# Fitting an antibody to the sheet of an archaeal DUF2283 protein

A β-sheet surface that mixes acidic, aromatic and aliphatic side chains poses a chemical problem: a binder has to cover the oily patches without stranding the polar groups beside them away from water. This antibody Fv faced such a site on an archaeal DUF2283 domain-containing protein. Every structure and effect described here was predicted, and none came from an experiment.

Target sequence: MKQLNITRSRKEYIIKDLKFNYDKLNDLLYVYRENSNVYTNIVVGEFHLEFDKEGEIVGMEILKASELLSEYGILKKSLENIENVSFKVVVNNNSLLVFLGINALNEEKSATITMSDIKSPIMQVVA

Starting Fv: VH: QVQLVQSGAEVKKPGASVKVSCKAFGYSFTLHYIHWVRQAPGQGLEWVGWIKPFLGIKNYAQKFQGRVTMTRDTSISTAYMELSRLRSDDTAVYYCARLKPLDGYLSWLDYWGQGTMVTVSS VL: DIQMTQSPSSVSASVGDRVTIACRASQSILTALNWYQQRPGKAPQLLIYAASTLQSGVPSRFSGSGSGTDFTLTINSLQPEDFATYYCQQSLVLIPTFGGGTKLEIK

Folding the sequences together gives this model.
Amino acid sequence: MKQLNITRSRKEYIIKDLKFNYDKLNDLLYVYRENSNVYTNIVVGEFHLEFDKEGEIVGMEILKASELLSEYGILKKSLENIENVSFKVVVNNNSLLVFLGINALNEEKSATITMSDIKSPIMQVVA
Amino acid sequence: QVQLVQSGAEVKKPGASVKVSCKAFGYSFTLHYIHWVRQAPGQGLEWVGWIKPFLGIKNYAQKFQGRVTMTRDTSISTAYMELSRLRSDDTAVYYCARLKPLDGYLSWLDYWGQGTMVTVSS
Amino acid sequence: DIQMTQSPSSVSASVGDRVTIACRASQSILTALNWYQQRPGKAPQLLIYAASTLQSGVPSRFSGSGSGTDFTLTINSLQPEDFATYYCQQSLVLIPTFGGGTKLEIK
């Protein structure tokens, strides 16, 4: 009974103490919470989501970031000149909806990434 | 073509420190976790910790917290493990190994270094 | 903390024999189980991943099965090069845990 409301509501994660880094050689964007301990991750295509032992989302790696984010107007030059990043995740059953905000070159761009049918047992913890 | 080459064997006295290197060849060093695993003579495999080379983020086994430090130098594709305040029961072969992730939750240690014997004796 | 229990700890067998090695996880790891072979004086080498998938170059006499908590490595028609120590390892989380090992010795 104590967890009834939690199991019936969506979880929203706003990552505090957010850091980021873009590796332009490997085209990898990493967004993460400083001083967090990665316990496990989920790989969905080019998206690597990182979780701590309590099931909190603590980071995300985006491989081929310029290719993947180009449809949102986030180009390689933007990724090389990031001023700040916002990162929010909404967990709903076996799905993750990721909101990524990037301020770069005096512009604000955002991406909404949907990951469905995630079969990892970690999804039962983070929901 | 992927290869991990480790530094040579070390003999140390109790209380000293040792630093083992692991140089990577044939792949993009920053894209893969490096795990450190040790094996005492006649014993099984024991995980020491991992490092993510891109930013040097690391996680250590609780047994080694406060005694182990994992670092890397991305300019020479090399990972390091330093173990301090050595004891006789730290005598082991120390391996580095690369983690290969697969979609979902699957992963494995696909390439291992040749091992570095660390002997701690008075 | 996911613990892996391997049995037997050692086995004596002859060339041509069939050998089965068991591995049990303390909780379900789905199919996130790897098998490694370690020859004396050498680093471990990946044999099987995802419980049943053979690594490239591994002979078909090796097979793996299982899911959840109970897993098996089978070696059909042992060859001289198969006398080694075998380890299972869970890969459900980034902190790997290994079984205690099974030493396969020539009879």
């Amino acid at each position: 009974m104590k967890q009834l409301n939690i199991t019936r509501s969506r979880k929203e994660y706003i990552i505090k103490d957010l850091k980021f880094n873009y590796d332009k050689l490997n085209d990898l964007l990493y967004v993460y919470r400083e001083n967090s301990n990665v316990y496990t991750n989920i790989v969905v295509g080019e998206f690597h989501l990182e979780f701590d032992k309590e099931g909190e989302i603590v980071g995300m790696e985006i491989l081929k970031a310029s290719e993947l984010l180009s449809e949102y107007g986030i180009l390689k030059k933007s990724l090389e000149n990031i001023e700040n990043v916002s990162f929010k995740v909404v967990v709903n059953n076996n799905s993750l909806l990721v909101f990524l905000g990037i301020n770069a070159l005096n512009e604000e761009k955002s991406a909404t990434i949907t990951m469905s049918d995630i079969k990892s047992p970690i999804m039962q913890v983070v929901a | 073509q992927v290869q991990l080459v480790q530094s040579g064997a070390e003999v140390k006295k109790p209380g000293a420190s040792v630093k083992v290197s692991c140089k990577a060849f044939g792949y993009s060093f920053t894209l893969h976790y490096i795990h450190w695993v040790r094996q005492a003579p006649g014993q099984g495999l024991e995980w020491v910790g991992w490092i993510k080379p891109f930013l040097g983020i690391k996680n250590y086994a609780q047994k080694f917290q406060g005694r182990v430090t994992m670092t890397r130098d991305t300019s020479i594709s090399t990972a390091y493990m330093e173990l301090s305040r050595l004891r006789s029961d730290d005598t082991a072969v120390y391996y580095c190994a690369r983690l290969k992730p697969l979609d979902g939750y699957l992963s494995w240690l696909d390439y291992w270094g040749q091992g570095t014997m660390v002997t701690v004796s008075s | 903390d996911i613990q892996m229990t391997q049995s037997p700890s050692s086995v004596s067998a002859s060339v041509g024999d069939r050998v089965t090695i068991a591995c049990r996880a303390s909780q379900s790891i789905l199919t996130a189980l790897n098998w490694y072979q370690q020859r004396p004086g050498k680093a471990p080498q990946l044999l099987i991943y995802a419980a049943s998938t053979l690594q490239s170059g591994v002979p078909s006499r090796f097979s793996g099965s299982g899911s959840g908590t109970d897993f098996t490595l089978t070696i059909n028609s042992l060859q001289p090069e198969d006398f080694a120590t075998y380890y299972c390892q869970q890969s459900l989380v980034l902190i790997p845990t290994f079984g205690g090992g099974t030493k396969l010795e020539i009879k």

Residues were numbered sequentially along each chain, not by an antibody scheme. At the start, CDR-H1 and CDR-H2 met the region around target D23, Y30 and E50, CDR-H3 ran beside target V43, and CDR-L3 lay along target V38 to T40. Each candidate was made from, and compared with, the best design so far, called the reference.

## Heavy K52N

Heavy K52 in CDR-H2 formed salt bridges with target E50 and E61. Replacing it with asparagine was predicted to diminish binding, and lysine stayed. No reliable pose emerged for the variant, so its contacts were unknown, but a short, neutral amide probably could not replace a positive charge between these carboxylates.

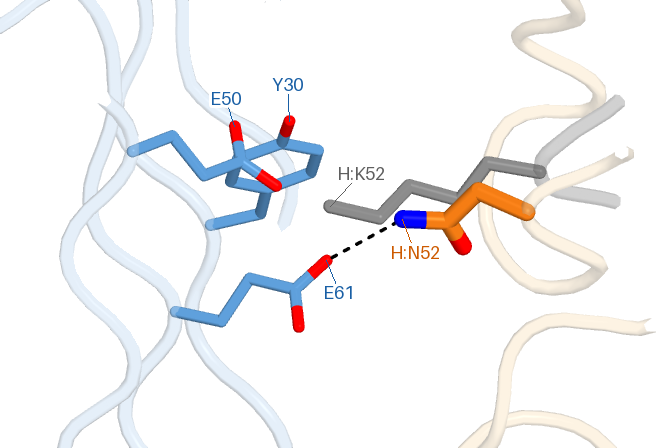
Heavy K52N is shown with target Y30, E50 and E61, with the old side chain gray, the new one orange and target residues blue. Throughout, dashed lines are the polar contacts of just the one model drawn; some don't hold up in repeat predictions, and the text doesn't count them.

## Heavy F54N

This substitution removed a CDR-H2 ring that rested against target N21, D23, L28 and Y30. Computed binding held about level, leaving the reference unchanged. The asparagine hydrogen-bonded to target E61, and that polar contact may have offset the lost packing.

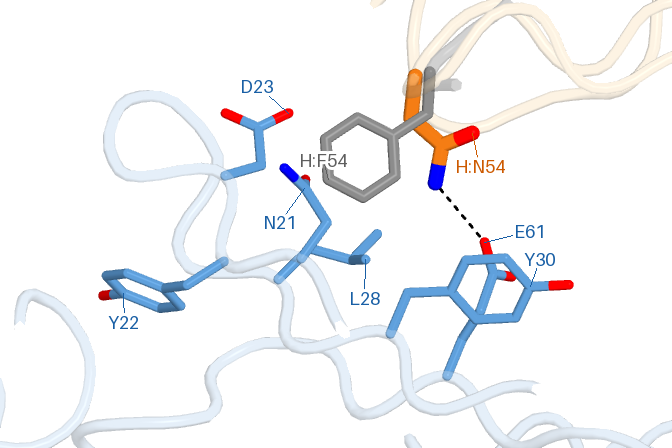
Heavy F54N is shown with target N21, D23, L28, Y30 and E61.

## Heavy I57L

Heavy I57, which leaned on target Y30 from CDR-H2, became its isomer leucine. The candidate matched the reference in silico and was not adopted. Leucine met the same tyrosine, suggesting that the position of the branch mattered little.

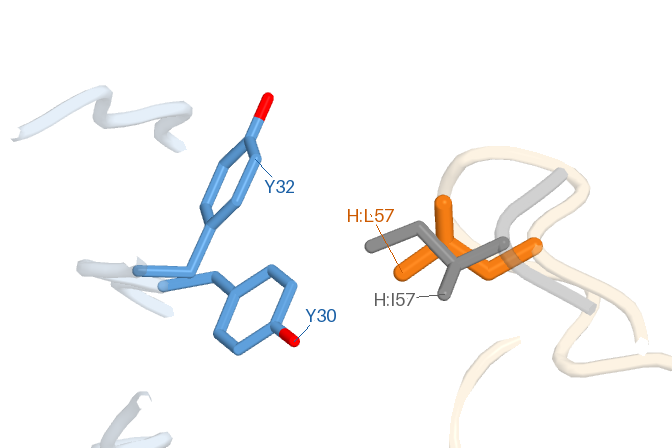
Heavy I57L appears beside target Y30 and Y32.

## Light V93I

In CDR-L3, light V93 lay against target Y39 and T40. Lengthening it to isoleucine had no clear effect on predicted binding, so valine remained. The partners were the same, and the extra carbon apparently added little.

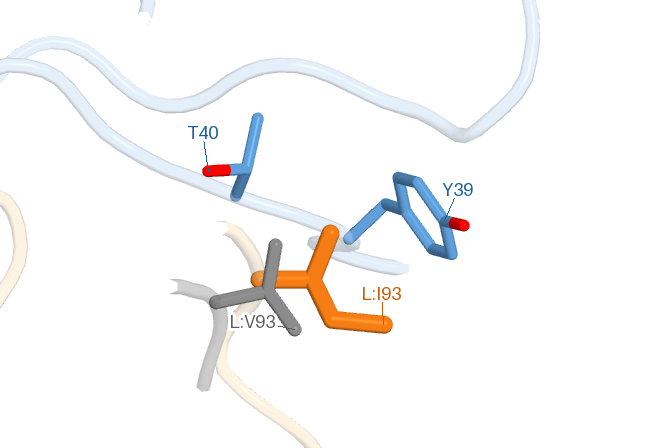
Light V93I appears beside target Y39 and T40.

## Heavy L55V

Heavy L55 in CDR-H2 touched target N21, Y30 and Y32. With valine there, computed binding went up sharply, and this candidate became the reference.

Valine kept contact with the tyrosines but not, in this model, with target N21. Those contacts did not explain so large a gain. One possibility is that a compact, β-branched side chain let the loop settle more comfortably against the rings.

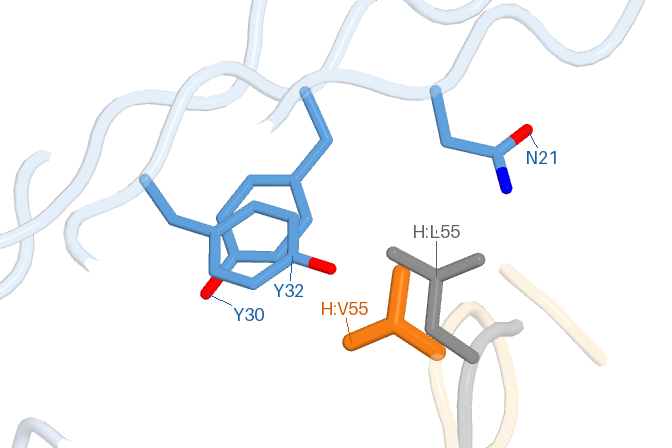
Heavy L55V is drawn with target N21, Y30 and Y32.

## Heavy G104S

Heavy G104 in CDR-H3 made a backbone-to-backbone hydrogen bond with target V43. The serine variant underperformed in silico and was dropped. The bond survived, although light L94 lost contact with target V38. A subtle shift in docking may have been responsible, but the local contacts showed no clear cause.

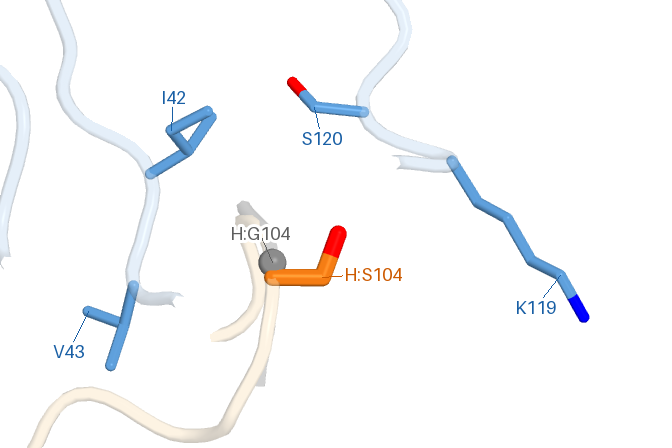
Heavy G104S is shown with target I42, V43, K119 and S120.

## Light L94S

Light L94 in CDR-L3 nestled against target V38, Y39 and T40, and its backbone hydrogen-bonded to that of Y39. Serine was predicted to diminish binding greatly, so leucine was retained.

Serine preserved the backbone pairing and added a hydrogen bond to the backbone of target V38, but the packing disappeared. Elsewhere, heavy L31 parted from target L28, heavy P101 from target V43, and light V93 from target T40. The leucine's nonpolar bulk probably helped seat both chains, a job the new hydrogen bond could not do.

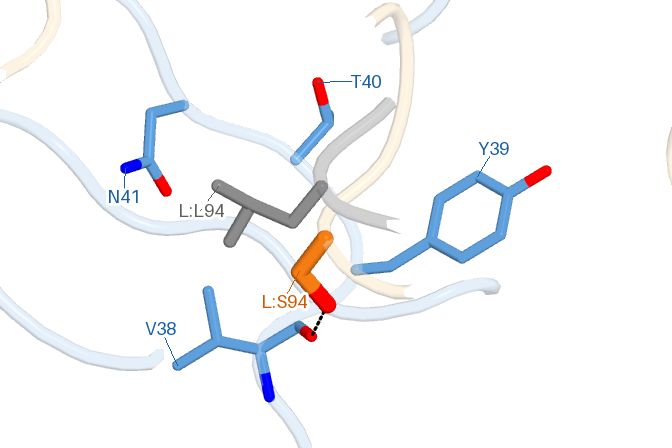
Light L94S is drawn with target V38, Y39, T40 and N41.

## Heavy L31R

Arginine replaced heavy L31, a CDR-H1 residue in contact with target L28. Computed binding went down, and the reference stood. The arginine lay against target L63 instead, heavy K52 gained packing with target E50, and heavy T30 lost its hydrogen bond to target N26. A long, charged side chain may have suited these leucines poorly and disturbed its own loop.

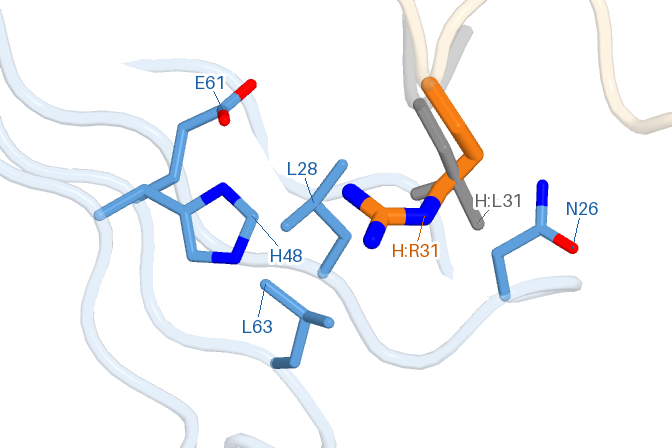
Heavy L31R appears with target N26, L28, H48, E61 and L63.

## Heavy D103E

In the current reference, heavy D103 in CDR-H3 only grazed target V43. Glutamate was predicted to boost binding and was carried forward.

The new residue rested on target V44 and hydrogen-bonded to the backbone of target G45, as aspartate had done with G45 in the starting model. Because the charge was unchanged, the likely benefit was reach: an extra methylene could ease that bond while adding some packing.

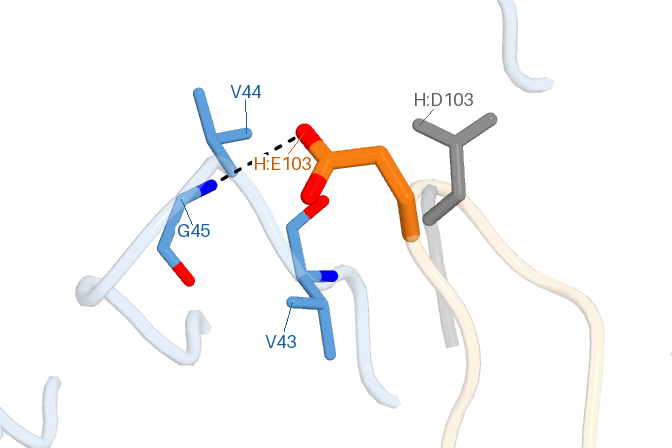
Heavy D103E is shown with target V43, V44 and G45.

## Heavy S28G/I57K

Heavy S28 in CDR-H1 hydrogen-bonded to target N26, while heavy I57 by now just brushed target Y30. With glycine and lysine in their places, the candidate outperformed the reference in silico and succeeded it.

Glycine kept only a faint contact with target N26. Lysine hydrogen-bonded to target Y30 and S36 and lay along target Y32. Its hydrocarbon stem and polar tip plausibly suited this mix of rings and hydroxyls, although the gain could not be assigned to either substitution alone.

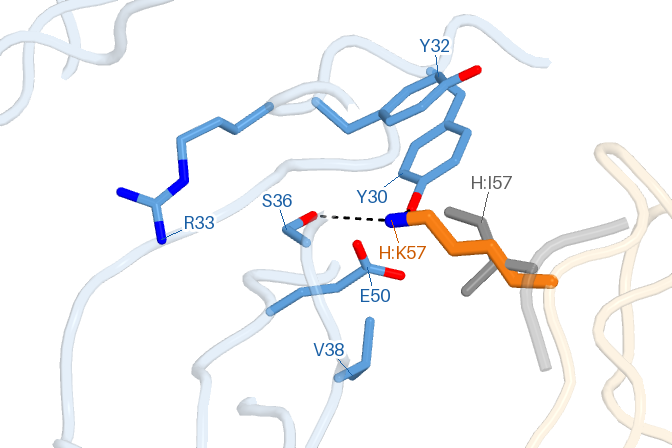
Heavy I57K is drawn with target Y30, Y32, S36 and nearby residues.

## Heavy L31T

Heavy L31, now touching target N26 and L28, was exchanged for threonine. Predicted binding was about the same, and leucine stayed. Threonine reached only target N26. The L28 contact thus seemed dispensable, which suggested that arginine's earlier penalty owed more to its size or charge.

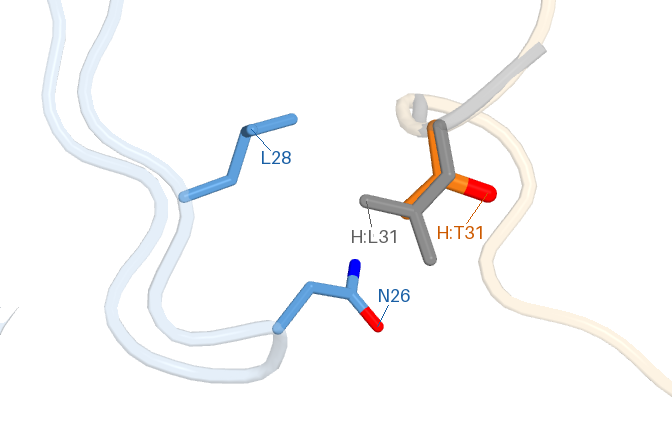
Heavy L31T appears beside target N26 and L28.

## Heavy Y33N/F54L

Heavy Y33 in CDR-H1 hydrogen-bonded to target E50, and heavy F54 covered target N21, Y22, D23, L28 and Y30. Swapping them for asparagine and leucine left computed binding essentially unchanged, and neither substitution was kept.

Asparagine found no lasting partner, leucine held on to target N21, D23 and L28, and light L94 gained contact with target T40. Neither ring appeared essential, though compensation could not be excluded.

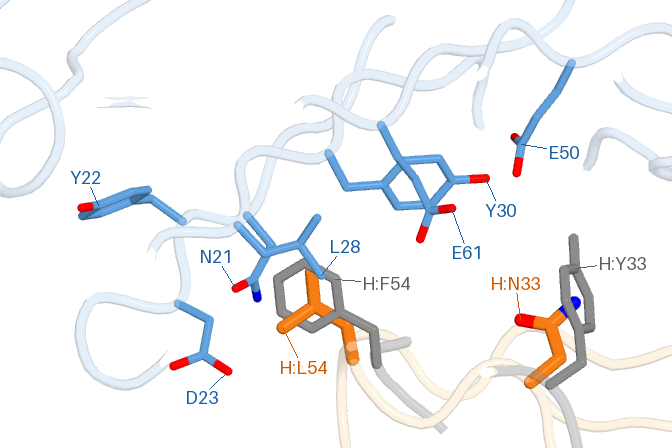
Heavy Y33N/F54L is shown with target N21, Y22, D23, L28, Y30 and E50.

## Heavy Y33R/light L30I

This candidate altered heavy Y33, the partner of target E50, and light L30, which met target P121 from CDR-L1. It performed on a par with the reference in silico and was set aside.

Arginine formed a salt bridge with target E50, whereas isoleucine made no persistent contact. Light L94 picked up target T40 and N41. However, hydrogen bonds from heavy K57 to target Y30 and from light L92 to target T40 vanished, as did the contact of heavy Y105 with target S120. Gains and losses may have cancelled.

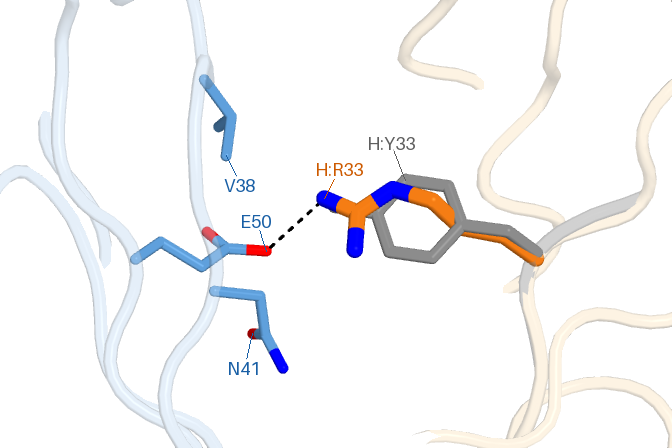
Heavy Y33R is drawn with target V38, N41 and E50.

## Heavy T30R/K57I

Heavy T30 in CDR-H1 hydrogen-bonded to target D23 and N26, while heavy K57 engaged target Y30, Y32 and S36. When they became arginine and isoleucine, computed binding went down, so the reference was kept.

Arginine made a salt bridge with target D23, but isoleucine merely skimmed target Y30 and V38. Heavy L31 lost target N26 and heavy F54 lost target Y22, while light L94 gained target T40. The result fitted a useful role for the lysine, but again did not isolate it.

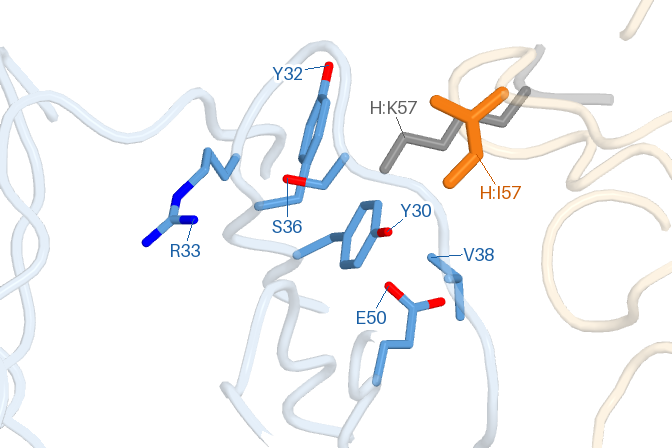
Heavy K57I appears with target Y30, Y32, S36 and V38.

## Heavy Y105T

Heavy Y105 in CDR-H3 spread across target K119, S120 and P121. Threonine neither raised nor lowered predicted binding appreciably, and tyrosine remained. The smaller residue touched target I122 instead, so this region seemed to accept more than one way of packing.

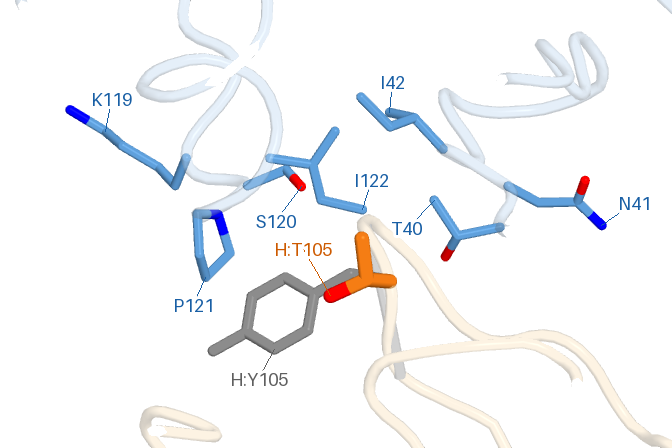
Heavy Y105T is shown with target K119, S120, P121, I122 and nearby residues.

## Heavy F29H

Histidine replaced heavy F29, a CDR-H1 residue in marginal contact with target N26. The candidate roughly tied with the reference in silico and was not taken further. Histidine had no stable target contact, and light L92 lost its backbone hydrogen bond to target T40. This heavy position probably contributed little directly.

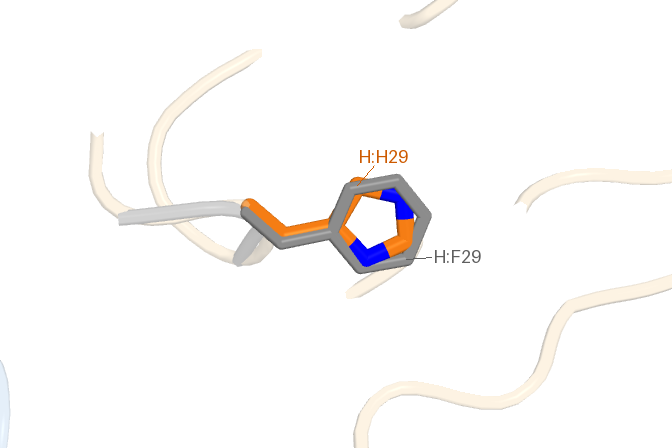
Heavy F29H is shown with no target residue near enough to draw.

## Heavy G104L/light V93Y

Heavy G104 paired its backbone with that of target V43, and light V93 touched target Y39. Enlarging them to leucine and tyrosine left computed binding about where it was, and the reference did not change.

Leucine kept the backbone bond, tyrosine contacted target Y39 and T40, and light L94 also gained T40. Simple crowding was therefore a doubtful explanation for the earlier serine result, although the light substitution might have masked a cost.

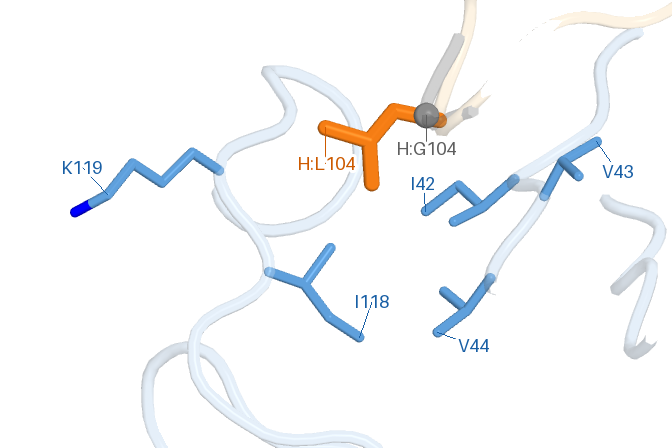
Heavy G104L is drawn with target I42, V43, V44, I118 and K119.

## Heavy S28G/L55V/I57K/D103E

The highest-ranked design carried these heavy substitutions with the light chain unchanged. It far outperformed the starting Fv in silico, and its interface was predicted with confidence.

Final Fv: VH: QVQLVQSGAEVKKPGASVKVSCKAFGYGFTLHYIHWVRQAPGQGLEWVGWIKPFVGKKNYAQKFQGRVTMTRDTSISTAYMELSRLRSDDTAVYYCARLKPLEGYLSWLDYWGQGTMVTVSS VL: DIQMTQSPSSVSASVGDRVTIACRASQSILTALNWYQQRPGKAPQLLIYAASTLQSGVPSRFSGSGSGTDFTLTINSLQPEDFATYYCQQSLVLIPTFGGGTKLEIK

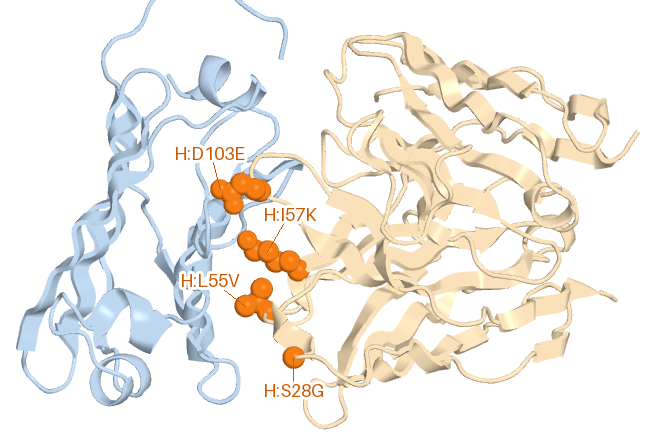
The whole final complex is shown with the target pale blue, the binder pale orange and side chains that differ from the start as orange spheres.

## What the predictions favored at this site

The largest predicted effects came from aliphatic side chains. The predictions strongly favored valine over leucine at heavy 55, against target Y30 and Y32, and leucine over serine at light 94, beside target V38.

Among polar residues, they favored reach: lysine at heavy 52 for target E50 and E61, and glutamate at heavy 103 for target V44 and the G45 backbone. Lysine at heavy 57 probably suited target Y30, Y32 and S36, though its gain came together with glycine at heavy 28. Backbone pairing from heavy 104 to target V43 and from light 94 to target Y39 persisted through substitutions, but did not by itself preserve computed binding.

Heavy 29, 33, 54 and 105 and light 30 and 93 tolerated the alternatives tried, some only tested in pairs. The predictions argued against removing the charge at heavy 52, placing serine at light 94 or heavy 104, putting arginine at heavy 31, or making heavy T30R/K57I. Overall, they favored well-fitted nonpolar packing supported by long polar side chains, and a new hydrogen bond or salt bridge was no guarantee of a gain when other contacts were lost.